Engineer: The target is a PAS domain-containing protein from unclassified Elusimicrobiota, possibly a single domain of it: MIKNIQEYYRCILDNLTGGLVSVDLNGKVVYLNPMAGKILRLEADTCCTEMQYEKAFEAFPALKDVIRETIETGKCVRRAEISIMHANTPLVIGYSTMLVKNHEGTELGVTVIFQDISFVNKK

The starting nanobody, numbered sequentially like the target, is: QVQLQESGGGLVQAGGSLRLSCAASGNTDSIAGTGWYRQAPGKERELVAGITSGGIILYADSVKGRFTISRDNAKNTVYLQMNSLKPEDTAVYYCAVLSWPEFPLEGYDEYWGQGTQVTVSS

Computed backbone of the complex, before any changes:
Amino acid sequence: MIKNIQEYYRCILDNLTGGLVSVDLNGKVVYLNPMAGKILRLEADTCCTEMQYEKAFEAFPALKDVIRETIETGKCVRRAEISIMHANTPLVIGYSTMLVKNHEGTELGVTVIFQDISFVNKK
Amino acid sequence: QVQLQESGGGLVQAGGSLRLSCAASGNTDSIAGTGWYRQAPGKERELVAGITSGGIILYADSVKGRFTISRDNAKNTVYLQMNSLKPEDTAVYYCAVLSWPEFPLEGYDEYWGQGTQVTVSS
């Protein structure tokens, strides 16, 4: 039995096969799912929630720029690409951005949905 | 939803050239990237070269300067030009495509060709 519906929603997000990062309008990281951590090759014990996104993603300047532009302009993109060099390893990220709004249309934050497109894994 | 047909493999002398083609059909508007992989007998499959729909190109270190990946969007075809071929380039070459997911919160779909043999003799 699900005793806490909020925990159930978190579990759904935790099981997504794409990466998800959500940041409020003050730049605070609200949520980062496990797949996002895997794609960005974050240390297993890294916790980014409640951090400012600039600090949380200081190693990923292209991702910081995507988040900043989305917060500042409110303009979203679909099927965009960024190339990131992390620890001398190239990483190509396909991403889309969306605004998080409540039922009244008030903007609460921004979300980046992304996947690793550094080409196909072994079959 | 995406079908791939590789062609252009064959037997070639060391130092020679071959051009592989990967023609895509089906839902080609959803293609996020195309890669060439190879697998020699007894070895693991490895990336050779890739090109994204946005034009970002990657090469394996072992082929940089010798191989060139390119794309013809009108034909939905990706090419691998292989110059200065060496016997160690002998392998089955596979084309693979990553497609943007239909639902944004899912991972990419993968599609693979049947493979084309490249044999480089001494």
């Amino acid at each position: 039995m699900i005793k806490n519906i909020q925990e159930y929603y978190r579990c759904i997000l935790d099981n997504l096969t794409g990466g998800l990062v959500s940041v409020d309008l003050n730049g605070k990281v609200v949520y980062l799912n496990p797949m996002a951590g895997k794609i960005l090759r974050l240390e297993a014990d890294t916790c980014c929630t409640e951090m400012q996104y600039e600090k949380a993603f200081e190693a990923f300047p292209a991702l910081k720029d995507v988040i900043r532009e989305t917060i500042e302009t409110g303009k979203c993109v679909r099927r965009a690409e960024i190339s990131i060099m992390h620890a001398n390893t190239p990483l190509v990220i396909g991403y889309s951005t969306m605004l998080v709004k409540n039922h009244e249309g008030t903007e609460l934050g921004v979300t980046v949905i992304f996947q690793d497109i550094s080409f196909v894994n072994k079959k | 939803q995406v079908q791939l047909q590789e062609s252009g493999g064959g037997l070639v002398q060391a130092g020679g050239s071959l051009r592989l083609s990967c023609a895509a059909s089906g839902n080609t508007d959803s293609i996020a990237g195309t890669g060439w992989y190879r697998q020699a007998p007894g070895k693991e499959r490895e990336l050779v070269a890739g090109i994204t729909s946005g034009g970002i190109i990657l090469y394996a270190d072992s082929v940089k300067g010798r191989f060139t990946i390119s794309r013809d969007n009108a034909k939905n075809t990706v090419y691998l030009q292989m110059n200065s071929l060496k016997p160690e380039d002998t392998a089955v070459y596979y084309c693979a495509v990553l497609s943007w997911p239909e639902f944004p919160l899912e991972g990419y779909d993968e599609y693979w060709g049947q493979g084309t043999q490249v044999t480089v003799s001494s």

Analyst: Every structure and binding outcome here is a computed prediction, not a measurement.

Engineer: What do T52K and Y108W do to the nanobody?

Analyst: They are predicted to impair binding and are dropped. T52 in CDR2 hydrogen-bonds to target E81 and rests against I117 and F119, while Y108 in CDR3 lies on target Q115 and I117. The larger replacements may not fit, but the variant has no reliable pose to show that.

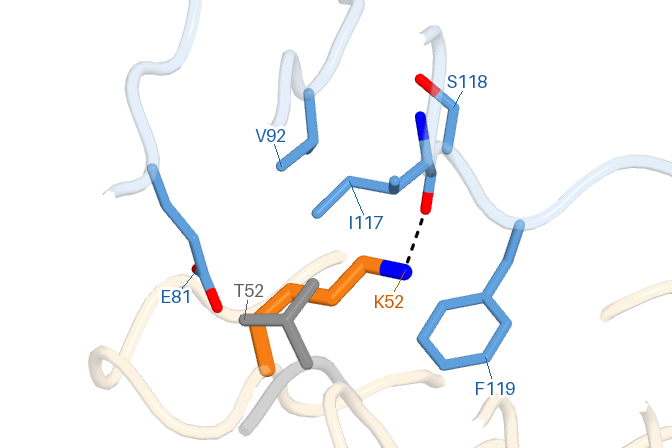
T52K near target E81, I117 and F119, with the old side chain gray, the new orange and the target blue. Only one of the repeated predictions is pictured each time, with dashes for its possible hydrogen bonds; the text goes by what most predictions agree on, which may be fewer bonds.

Engineer: And G33R, in CDR1?

Analyst: Predicted binding improves, making this the running best. Glycine only grazes target F119, whereas arginine lies against it and hydrogen-bonds to the backbone of target I117 and S118. Either the packing or those bonds could be helping.

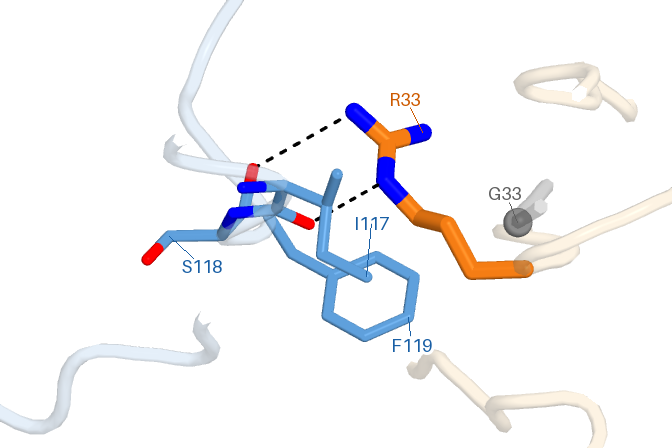
G33R with target I117, S118 and F119.

Engineer: What about adding T34M and W100Y?

Analyst: Predicted binding is essentially unchanged, so neither is kept. Position 34 hardly reaches target F119 either way. W100 in CDR3 covers target R79, A80 and G94, while the smaller tyrosine retains only R79.

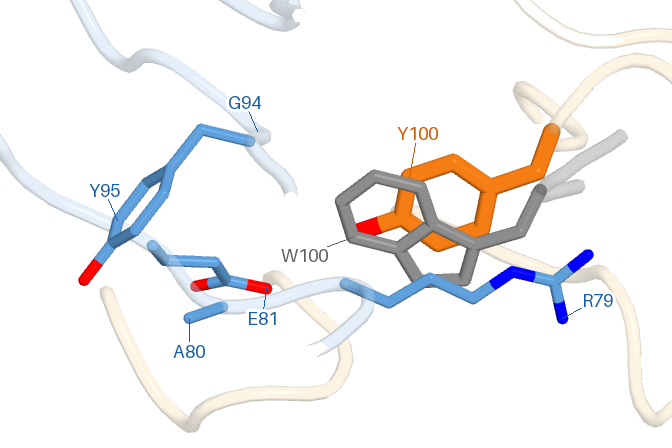
W100Y with target R79, A80 and G94.

Engineer: How do T52P and E102D fare?

Analyst: They are predicted to impair binding severely, leaving no trustworthy pose. Proline lacks the hydroxyl that T52 offers target E81, a plausible cost. E102 only brushes target R78, though its mutation may also contribute.

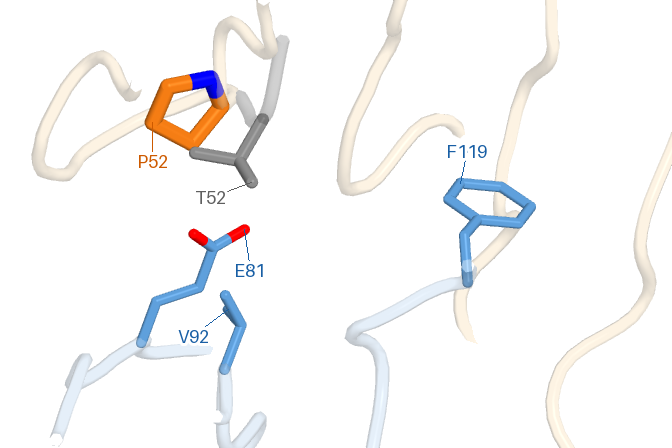
T52P with target E81, V92 and F119.

Engineer: Suppose the step is G54P with Y108W.

Analyst: That is predicted to impair binding sharply, and the pose is uncertain. G54's backbone hydrogen-bonds to target E81, and proline has no amide hydrogen to donate. Tryptophan might also disturb the packing on target Q115.

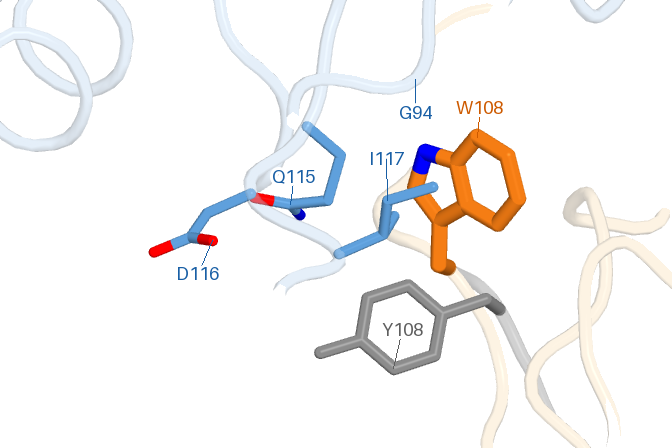
Y108W with target Q115, D116 and I117.

Engineer: And T52K paired with P101T?

Analyst: Predicted binding is greatly impaired, with no dependable pose. P101 makes only glancing contact with target R79 and Q115. Lysine could in principle pair with target E81, but the site may need threonine's compact shape.

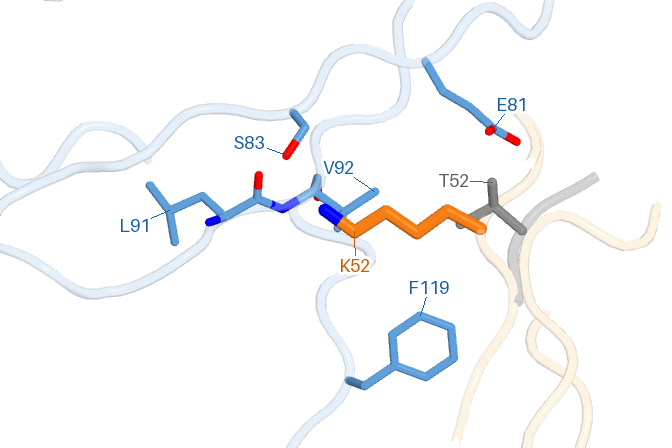
T52K, overlaid on the earlier pose, with target E81, V92 and F119.

Engineer: What happens with A32F and G35N?

Analyst: They are predicted to impair binding heavily. A32 and G35 barely reach target E81 and F119, respectively. Larger side chains might crowd the site or distort CDR1, but without a credible pose the contacts cannot say.

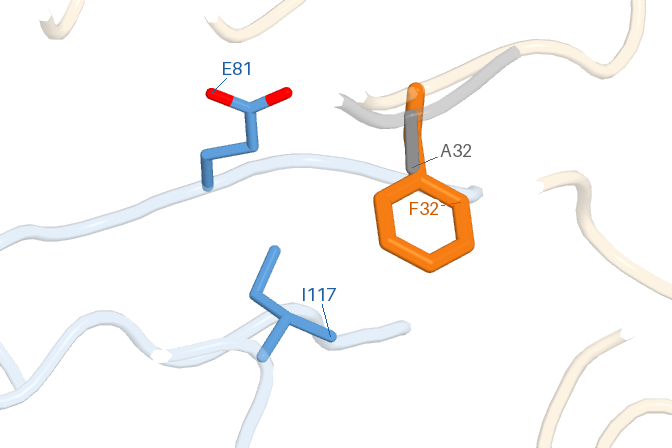
A32F with target E81 and I117.

Engineer: How about S30Q and W100D?

Analyst: The pair is predicted to impair binding. Position 30 stays at the fringe of target R79. D100 forms a salt bridge with R79 but gives up tryptophan's packing on R79, A80 and G94, so charge may be a poor substitute for a ring here.

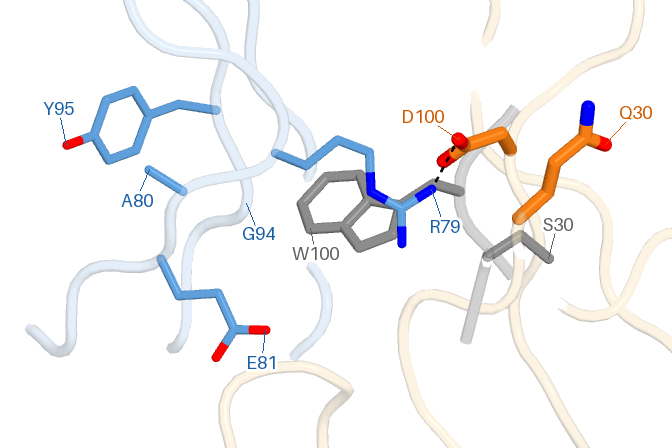
W100D and S30Q with target R79, A80 and G94.

Engineer: What do I56P and Y108D give?

Analyst: This step is predicted to impair binding. Proline loses I56's hydrophobic contact with target V92, and aspartate scarcely touches target Q115, where tyrosine packs. Either loss could be responsible.

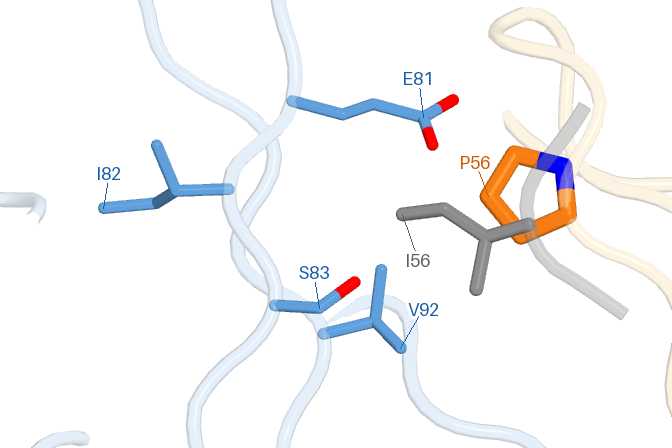
I56P with target E81, S83 and V92.

Engineer: And R33A together with G54Q?

Analyst: Predicted binding holds level, and the running best stays. Alanine loses the hydrogen bonds to target I117 and S118 but still packs on F119. Q54 keeps the backbone bond to target E81 and adds packing against it.

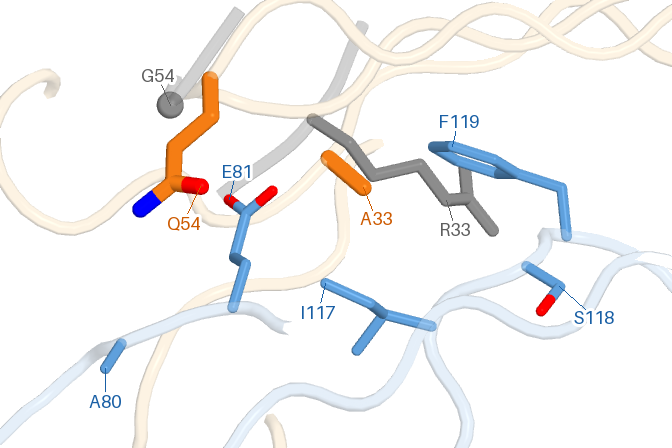
R33A and G54Q with target E81, I117, S118 and F119.

Engineer: What does L105F do alone?

Analyst: It makes no appreciable difference to predicted binding and is set aside. Leucine, in CDR3, touches target L16 and I113. Phenylalanine is also hydrophobic but retains only I113.

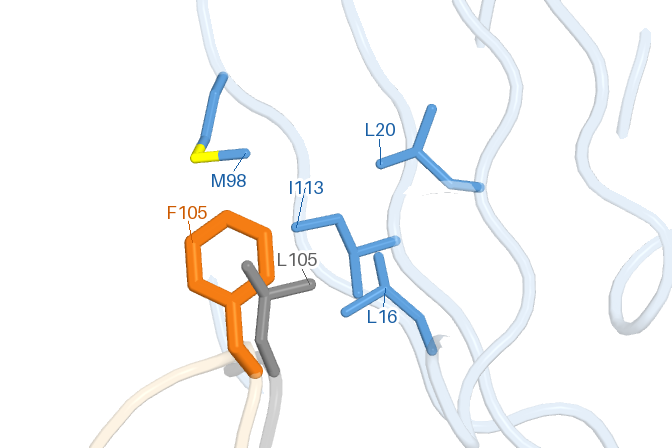
L105F with target L16 and I113.

Engineer: And G54Q by itself?

Analyst: Predicted binding stays about the same, so G54 remains. Glutamine packs on target A80 and E81 and hydrogen-bonds to E81's backbone, without evident benefit. Since adding R33A also changes little, R33's hydrogen bonds seem dispensable, and its packing on target F119 may matter more.

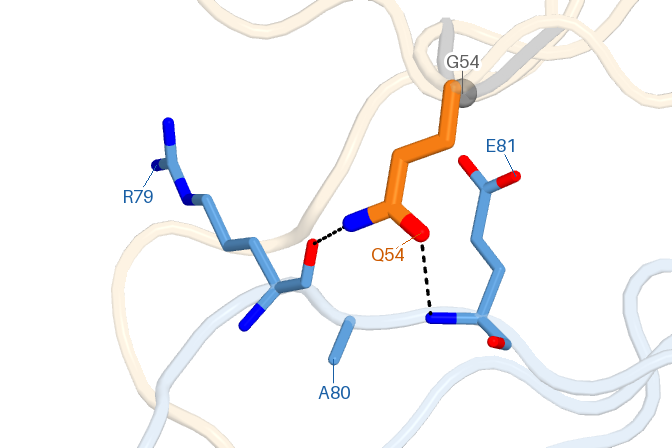
G54Q with target R79, A80 and E81.

Engineer: What about L58I and Y108L?

Analyst: They are predicted to improve binding, and both join the running best. Positions 58 and 108 still pack on target F119 and Q115, respectively. Nearby, W100 reaches Q115 and G107's backbone bonds to target T17. A smaller residue at 108 may let CDR3 settle, though neither mutation is isolated.

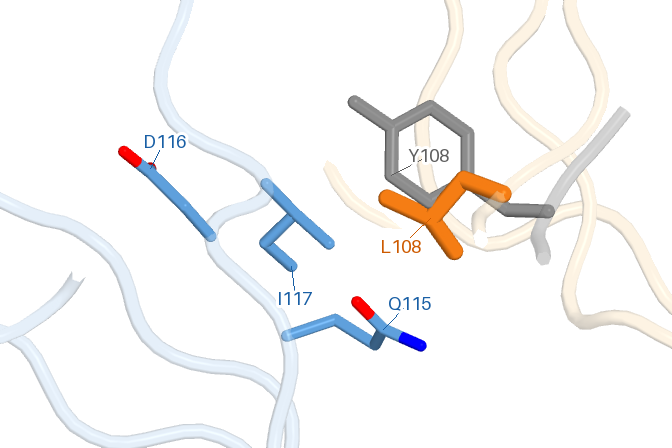
Y108L with target Q115, D116 and I117.

Engineer: How do R33K and P104F compare?

Analyst: They are predicted to impair binding. Lysine preserves the bonds to target I117 and S118, and F104 adds target L16 to proline's contact with I113. However, binder L105 loses I113 and E106 loses its backbone bond to target Q115. Perhaps proline's rigidity helps shape CDR3.

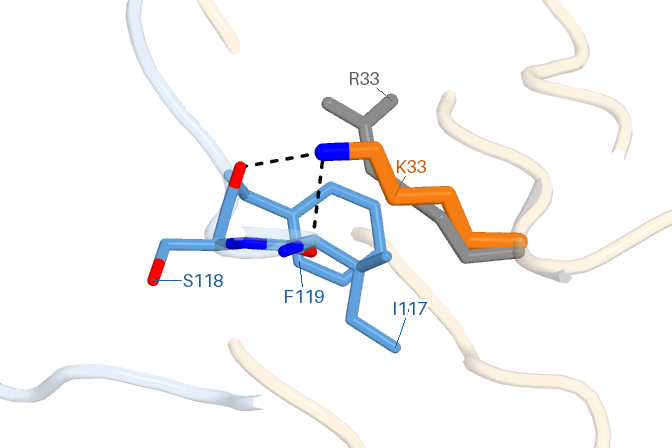
R33K with target I117, S118 and F119.

Engineer: And S53N with P101G?

Analyst: This step is predicted to improve binding and becomes the running best. N53 keeps the backbone bond to target E81 but loses serine's side-chain bond. G101's backbone bonds to target R79, which proline only skims, and binder E106 gains salt bridges with target R78 and R79. Added flexibility may let the loop rearrange, but the credit cannot be divided.

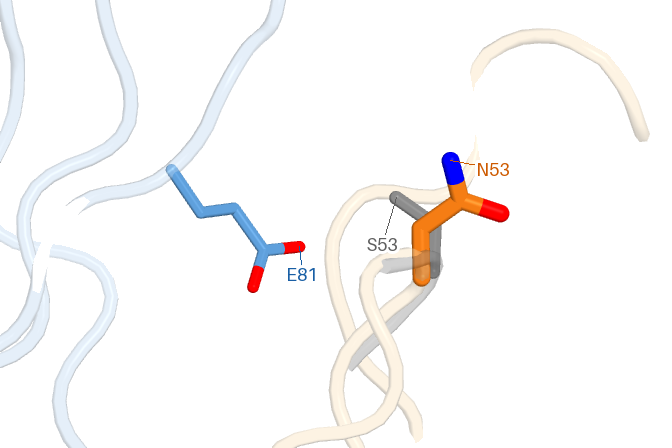
S53N with target E81.

Engineer: What if S30D accompanies L105F?

Analyst: Together they are predicted to improve binding, and both are carried forward. D30 forms a salt bridge with target R79, which serine hardly reaches. F105 packs on target L16 as leucine does, while binder F103 gains contact with target G18, I113 and F114. L105F's earlier neutrality suggests a role for D30, but the loop has changed since.

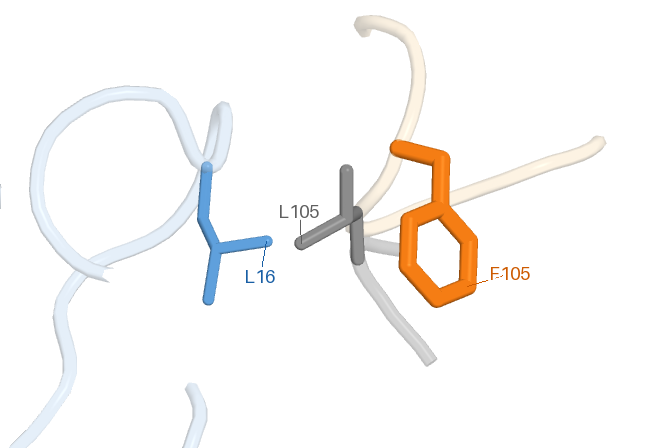
L105F with target L16, the old binder overlaid on the new pose.

Engineer: And F103S?

Analyst: It is predicted to impair binding, so F103 stays. The ring packs on target G18, I113, F114 and Q115, whereas serine makes no lasting contact. Neighboring P104 also loses its hold on target L16 and T17, suggesting that the ring anchors this stretch of CDR3.

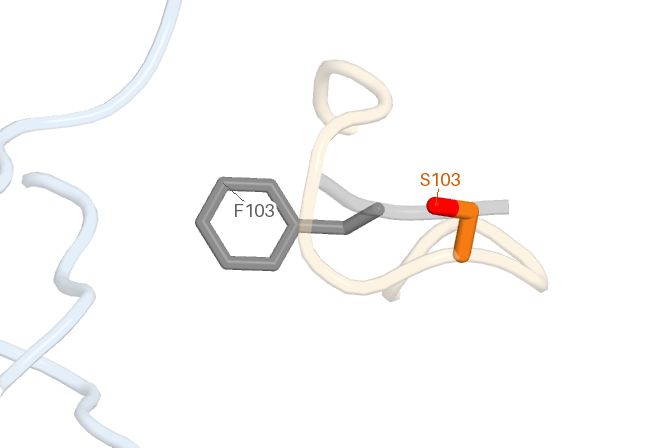
F103S, the old binder overlaid on the new pose, with no target residue near enough to draw.

Engineer: Which design is best overall?

Analyst: The one carrying S30D, G33R, S53N, L58I, P101G, L105F and Y108L. It is predicted to bind far better than the start, with a confidently modeled interface. Its sequence is: QVQLQESGGGLVQAGGSLRLSCAASGNTDDIARTGWYRQAPGKERELVAGITNGGIIIYADSVKGRFTISRDNAKNTVYLQMNSLKPEDTAVYYCAVLSWGEFPFEGLDEYWGQGTQVTVSS

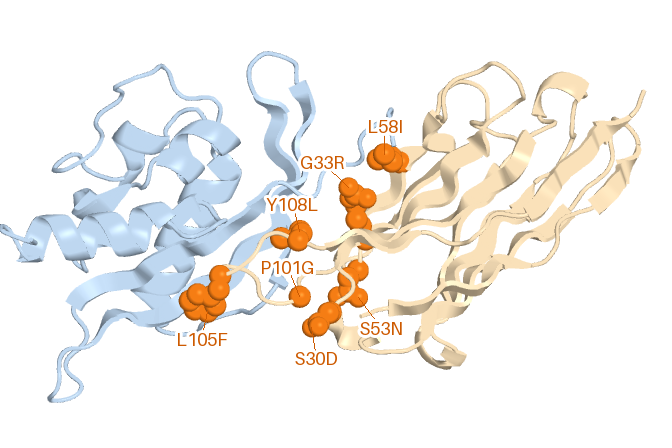
The whole final complex, with the target pale blue, the binder pale orange and mutated side chains as orange spheres.

Engineer: What does this target want from a binder?

Analyst: The predictions favor hydrophobic cover for the target's patch around L16, G18, I113 and Q115, supplied by an aromatic ring at binder 103 alongside P104, F105 and L108. They also favor a side chain at 33 that packs on target F119, and isoleucine at 56 against target V92. Target E81 is met by a compact T52 and backbone bonds from 53 and 54. Around target R79, the favored arrangement is an aromatic at 100, glycine at 101 and an acid at 30.

The predictions disfavor serine at 103. With less certainty, since these mutations come in pairs, they argue against proline at 52, 54 or 56, lysine at 52, added bulk at 32 or 35, phenylalanine at 104, aspartate at 100 or 108, and tryptophan at 108.